# A nanobody against a CYTH domain protein

Target, a CYTH domain-containing protein from the Bacteroidota/Chlorobiota group: MPENLELKASSRSLVEALRTAGKLGARREGVLRQTDTYFLTGADRLKLREIRGDHVELIFYRRPNASSVRYSKYTVVSVSEPARVKRLFSKLFGIRVIVVKKRILYIYKNARIHIDSVKGLGSFIEFEVLVLHGKRQAESLMAFLRKEFRIRKSSIIGGSYSDILLRQRRRGIHRA

Starting nanobody: EVQLVESGGGLVQAGGSLRLSCVASGIKIRYFVLAWYRQPPGNERDWVATINGRNTFYADSVKGRFTVSRDNAKNTLYLQMNSLEPEDTATYYCWDDHRDIWGQGTLVTVSS

Predicted structure:
């Protein structure tokens, strides 16, 4: 199965991220509005992704505790009856959290740059580099993007937006 | 249901041209990475071309002769194959990177 190299990081400024993408000459491809419903499946991640005006898909992956640039392995299943699947899986597993985001997609060479505004969390940047001419080329491009967007090691996220939202929710509950 | 359906294959003389089509249903291709692969008889599947947004990438063996493109309104990926050589004989497959879904393939035979 082909692999892509991925990195996700928090961003201090949506405006600076957009400016950097423009300065690089990355092409703005569009805006995707996504709602991800994460189910309670233990250490694994199962989510239903609804993309406004497009399709619905189930996404499954295992997410270890590592927080770094990584090669992704996940399973994607298109969903023809999304309301029924959402009800069934909500009943079977329960809902872990719902992540609502606006994603601005930029294309740069064999990379995809996602500039995300996540409801309740702020701004994030995600790089997805296609492995077309070997892993060294993909890793070199990833390193270049990290440098241009000034991604600090401390801002790199190993978990999902769902994990961040859950920590925020628990802090609110415990402090009350 | 999500499907990729290739067409346009056939028998062609060396030096000739063919245009392959891959029609997607159940998804919009606009925001996704799509690719062409080919499997020569008795061999493994080889990468041919990839399209990422408007950016196109080619295997060295086809660069300058093949052009990948997409029509988002028709939800269709194309492969224009020019200056065909007998070594281009293969079953050609469309692939959706995000979903790891393959089409059924379309056979191209290039005779000398």
């Amino acid at each position: 199965m082909p692999e892509n190299l991925e990195l996700k990081a928090s961003s201090r400024s949506l405006v600076e991220a957009l400016r950097t993408a423009g300065k690089l000459g990355a092409r703005r491809e569009g805006v995707l509005r996504q709602t991800d419903t994460y189910f309670l499946t233990g250490a694994d991640r199962l989510k239903l992704r609804e993309i406004r005006g497009d399709h619905v898909e189930l996404i499954f992956y295992r997410r270890p505790n590592a927080s770094s640039v990584r090669y992704s392995k996940y399973t994607v299943v298109s969903v023809s009856e999304p309301a029924r699947v959402k009800r069934l899986f909500s009943k079977l597993f329960g809902i872990r959290v719902i992540v609502v985001k606006k994603r601005i997609l930029y294309i740069y060479k064999n990379a995809r740059i996602h500039i995300d505004s996540v409801k309740g969390l702020g701004s994030f940047i995600e790089f997805e580099v296609l492995v077309l001419h070997g892993k060294r080329q993909a890793e070199s491009l990833m390193a270049f993007l990290r440098k241009e967007f000034r991604i600090r090691k401390s801002s790199i996220i190993g978990g999902s937006y769902s994990d961040i939202l859950l920590r925020q929710r628990r802090r609110g509950i415990h402090r009350a | 249901e999500v499907q990729l359906v290739e067409s346009g294959g056939g028998l062609v003389q060396a030096g000739g041209s063919l245009r392959l089509s891959c029609v997607a249903s159940g998804i919009k291709i606009r925001y996704f990475v799509l690719a062409w692969y080919r499997q020569p008889p008795g061999n493994e599947r080889d990468w041919v071309a990839t399209i990422n947004g408007r950016n196109t990438f080619y295997a060295d063996s086809v660069k300058g002769r093949f052009t990948v493109s997409r029509d988002n309104a028709k939800n269709t990926l194309y492969l224009q194959m020019n200056s065909l050589e007998p070594e281009d004989t293969a079953t050609y497959y469309c692939w959706d990177d995000h979903r790891d879904i393959w089409g059924q393939g379309t056979l191209v035979t290039v005779s000398s």

Residues are numbered sequentially along each chain, without an antibody numbering scheme. All structures and effects on binding described here came from computational prediction, and none was measured in a laboratory.

The site lay across several target strands and their adjoining loops. The nanobody's CDR1 reached the target's L32 and G53 to H55, CDR2 lay against the stretches around I107 and L132, and CDR3 met the N-terminus and E57. Each candidate was built on, and compared with, the working design, the best found up to that point.

## The loops around target L130

The first candidate combined V33->W, R54->F and H98->V, and the predicted verdict was a large loss. In CDR1, V33 had rested against target R112 and L130. In CDR2, R54 had lain near the like-charged target R27, and in CDR3, H98 had hydrogen bonded to target E57. No reliable binding arrangement emerged, so the loss could not be traced to one change.

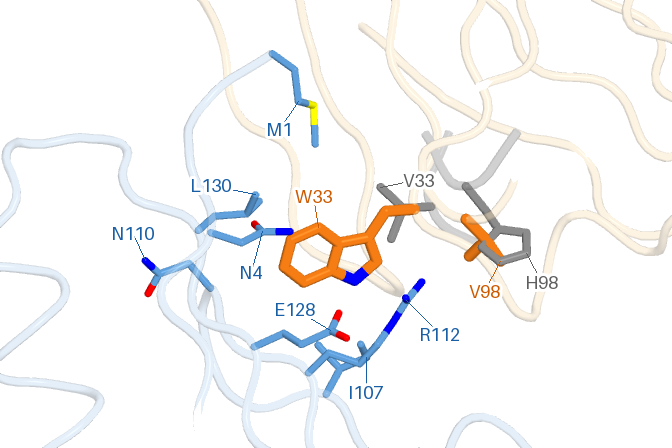
V33->W and H98->V near target N4, R112, E128 and L130, with old side chains in gray, new ones in orange and target residues in blue. Dashes in these pictures mark polar contacts in a single prediction; the text follows the consensus of the predictions, so the two can differ.

According to the model, D97->Y in CDR3 likely weakened binding greatly. The aspartate had hydrogen bonded to target N4, close to the like-charged E128. Tyrosine kept the N4 bond, lay against target P2, L130 and L132, and bonded to the backbone of E3 and V131. Elsewhere, binder H98 traded target E57 and V76 for E128, and binder N52 lost its bond to target A111. These mixed shifts did not clearly explain the loss.

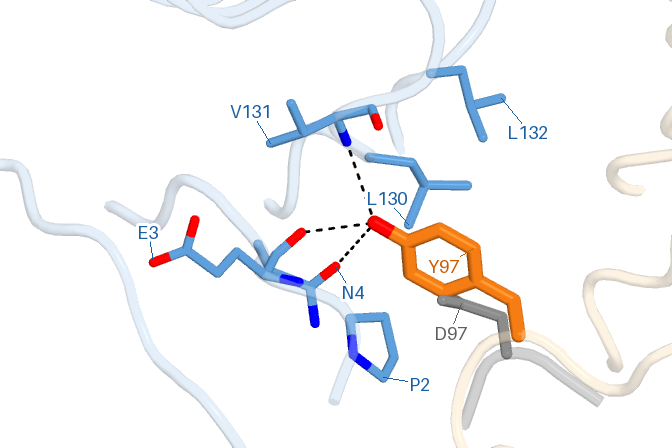
D97->Y among target P2, E3, N4, L130, V131 and L132.

The candidate carrying Y31->A, V33->I and R54->Y was expected to lose much of its affinity. In CDR1, Y31 had covered target L32 and L105, which alanine would be too short to do, while isoleucine added bulk beside target R112 and L130. The model could not place this variant dependably, leaving each change's role open.

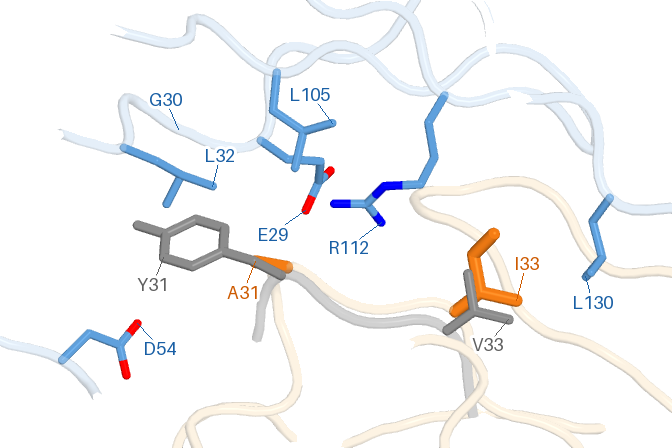
Y31->A and V33->I with target L32, L105, R112 and L130.

The computed effect of T50->K in CDR2 was a large reduction in binding. Threonine had sat against target L132, and the lysine variant found no convincing fit. A long, charged side chain was probably hard to accommodate beside that leucine.

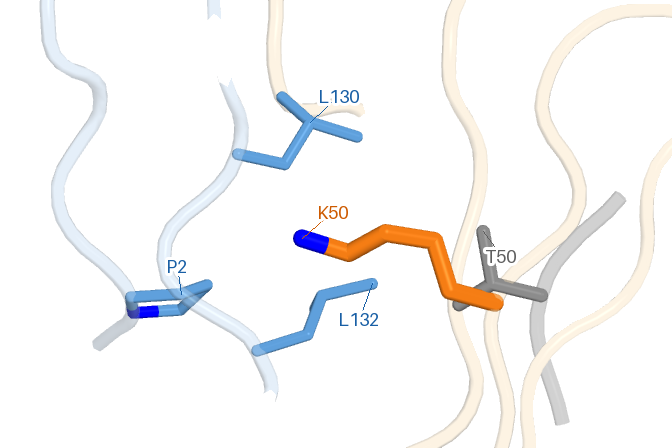
T50->K near target P2, L130 and L132.

With Y31->D, V33->A and D97->I in place, predicted binding fell steeply. Together they put a charge where a ring had met target L32 and L105, shortened the side chain facing L130, and removed the group that bonded to N4. Any of these could have mattered, and the modelled complex was too uncertain to distinguish them.

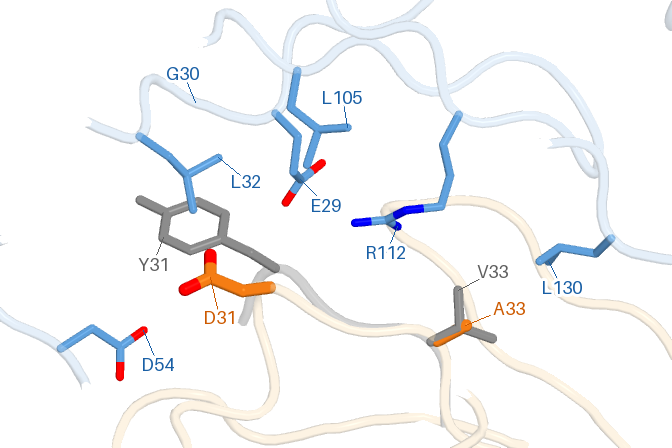
Y31->D and V33->A laid onto the earlier design's pose, near target L32, L105, R112 and L130.

## CDR1 at target D54 and H55

For F32->Y, the predicted verdict was a gain. Phenylalanine had leaned on target H55. Tyrosine kept that contact and added a hydrogen bond to target D54, which the backbone of binder K28 now engaged as well. The benefit plausibly came from offering a hydroxyl to a nearby carboxylate while preserving the ring. This candidate became the working design.

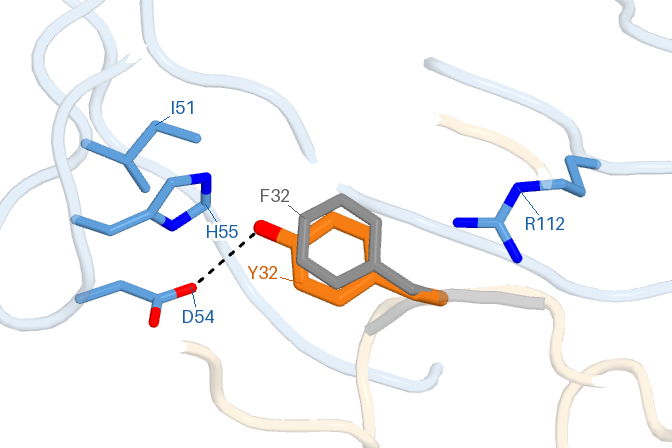
F32->Y beside target D54 and H55.

## CDR2 and its surroundings

The model indicated that T50->A likely diminished binding severely. Alanine still touched target L132, but binder K28 and Y32 lost their hydrogen bonds to target D54, and binder V33 parted from target R112. With both a larger and a smaller replacement faring badly, threonine's size and shape may have helped seat the nanobody.

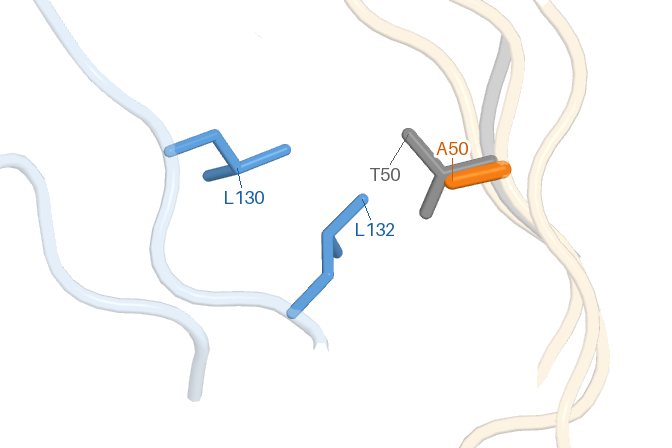
T50->A next to target L130 and L132.

The N52->L variant was predicted to lose affinity. Asparagine had hydrogen bonded to target R112 and to the backbone of K109 and A111, while touching I107 and L130. Leucine filled the space against I107 and N110 to R112, but its side chain could form no hydrogen bonds. Binder Y32 and D97 also lost their bonds to the target, and new contacts from binder R99 apparently did not compensate.

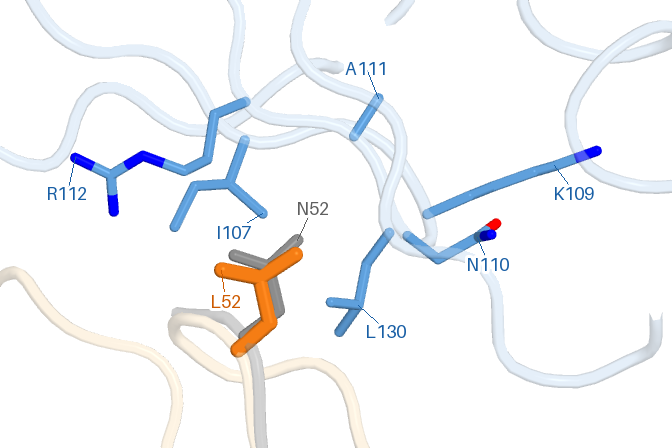
N52->L among target I107, K109, N110, A111, R112 and L130.

The combined effect of T50->L, N52->A and R54->K was a large modelled reduction. They enlarged the residue against target L132, removed the amide that bonded near K109, and kept a positive charge by target R27. Lacking a trustworthy structure, the candidate offered no way to apportion the loss.

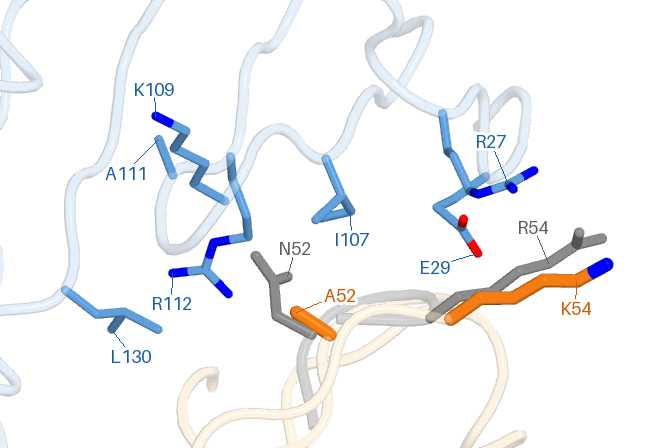
N52->A and R54->K with target R27, I107, K109, A111 and R112.

With Y58->S in place, computed binding stayed about level. Both side chains only grazed target H133, suggesting that this CDR2 position contributed little. The working design kept its tyrosine.

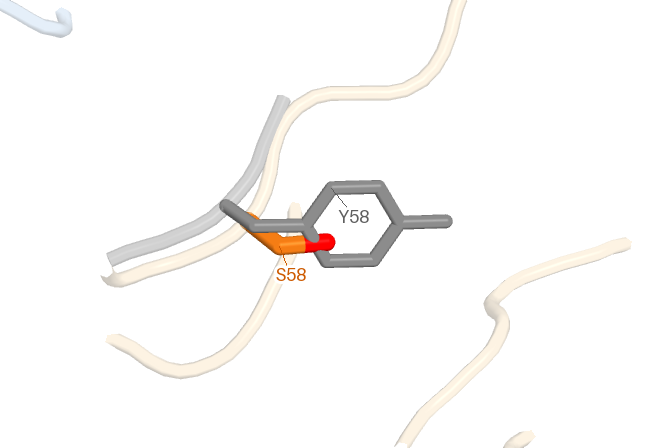
Y58->S, with no target residue close enough to be drawn.

## The loops across the target's strands

K28->H, N52->R and D97->Y came next, and the predicted verdict was a large loss. In CDR1, K28 had engaged target D54 and the backbone of G53, while binder N52 and D97 had bonded to target R112 and N4, respectively. Arginine at 52 may have been crowded or repelled by R112, but the model settled on no credible complex to show this.

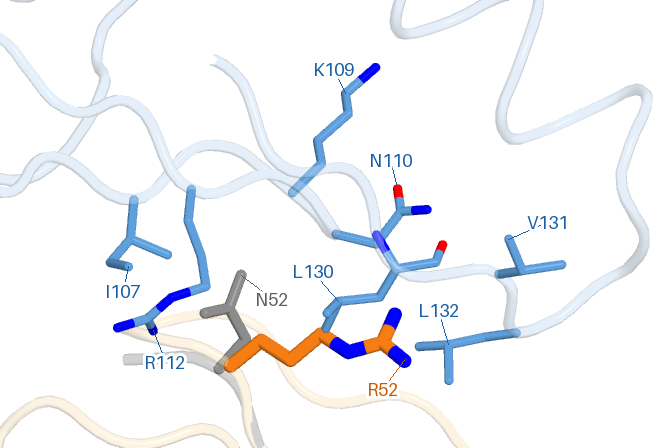
N52->R laid onto the earlier design's pose, near target I107, K109, R112 and L130.

By the model's account, I27->L, R54->G and D97->Y together likely enhanced binding. Leucine preserved CDR1's contact with target H55. Glycine scarcely reached target R27 and removed the positive charge beside it. Y97 lay against target P2, N4 and L130, bonding to N4 and the E3 backbone. The backbone of binder V2 gained a bond to target S78, while binder W47 left target L132 and binder H98 again left E57 and V76.

All three changes entered the working design, though none could be credited alone. D97->Y had fared badly by itself, so its value seemed to depend on its setting, which now also included Y32. This time binder N52 kept its bond to target A111.

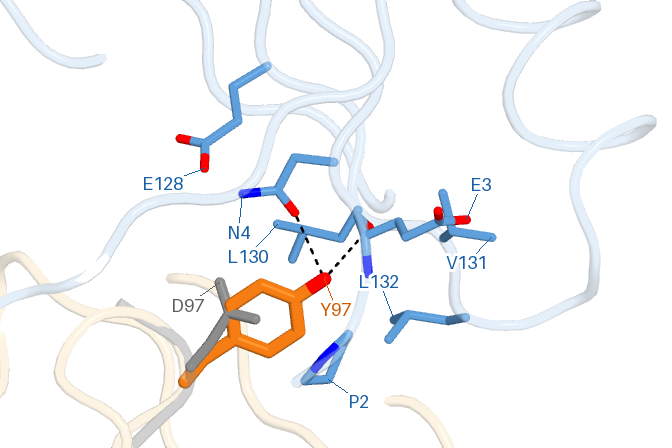
D97->Y with target P2, E3, N4, E128 and L130.

The candidate with N52->R, G54->R and R99->T was expected to bind far more weakly. It placed arginines near target R112 and R27 and removed CDR3's salt bridge to target E57. All were plausible electrostatic costs, but no dependable structure was available to separate them.

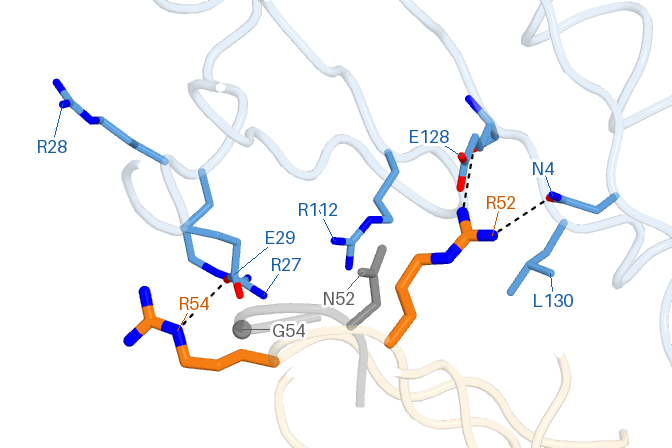
N52->R and G54->R near target R27, E29, R112 and L130.

The predicted effect of N52->Q was a large reduction. Glutamine retained the bonds to the backbone of target K109 and A111, but lost the bond to R112 and the contact with L130. Binder V33 and T50 also drew away from target R112 and L132, respectively. Alongside the leucine result, this suggested that the position needed both an amide and asparagine's shorter reach.

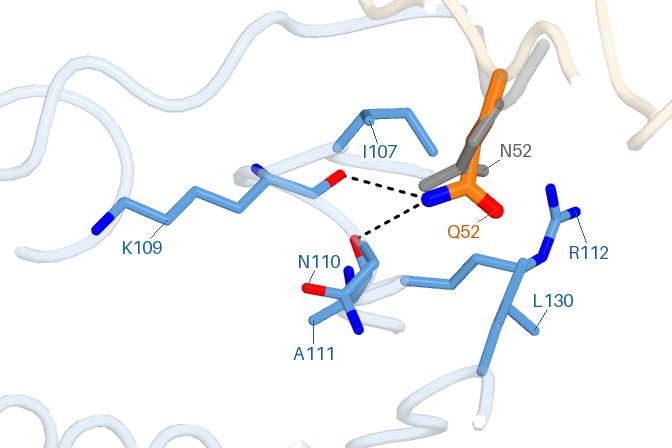
N52->Q among target I107, K109, A111, R112 and L130.

With Y31->A in place, modelled binding fell sharply. The backbone hydrogen bond to target R112 survived, but the packing against L32 and L105 vanished. Binder V2 also lost its bond to target S78, and binder Y32 no longer lay against target D54. Made alone, this change suggested that the ring's cover of the two leucines was important, and it could have contributed to both earlier losses involving position 31.

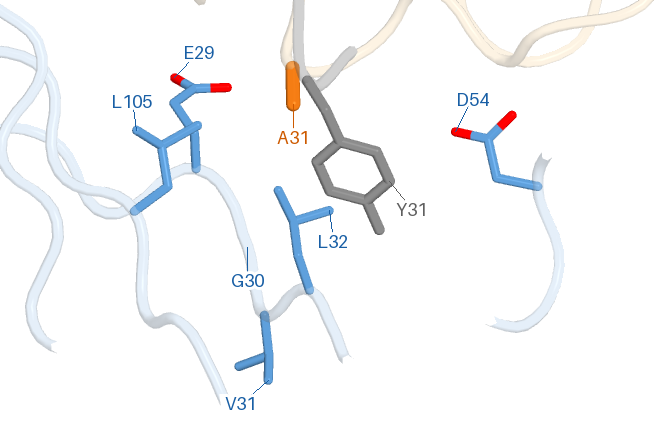
Y31->A beside target L32 and L105.

## The interface as a whole

The best design carried I27->L, F32->Y, R54->G and D97->Y. It was predicted to bind far better than the starting nanobody, with a confidently modelled interface.

Final sequence: EVQLVESGGGLVQAGGSLRLSCVASGLKIRYYVLAWYRQPPGNERDWVATINGGNTFYADSVKGRFTVSRDNAKNTLYLQMNSLEPEDTATYYCWDYHRDIWGQGTLVTVSS

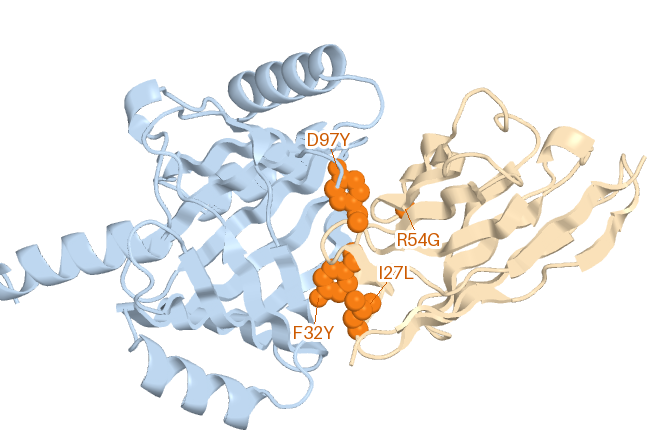
The final complex, with the target in pale blue, the binder in pale orange and the side chains that differ from the start as orange spheres.

The predictions favored two tyrosines in CDR1: Y31 to cover target L32 and L105, and Y32 to lie on target H55 and hydrogen bond to D54. In CDR2 they favored a compact threonine at 50 against target L132, and asparagine at 52 to bond with target R112 and the backbone of K109 and A111. Binder position 58 accepted a much smaller side chain.

Tyrosine at 97, against the target's N-terminus and L130, was favored only in company with L27, Y32 and G54, the last leaving no positive charge beside target R27. Binder V33 on target L130 and R112, K28 at target G53 and D54, and the salt bridge from R99 to target E57 all persisted, though none was tested alone.

The predictions argued against stripping the ring from 31, placing lysine or alanine at 50, and making 52 longer or nonpolar. They also warned against judging a change by its own contacts, since a side chain could keep or add contacts while the rest of the interface gave way.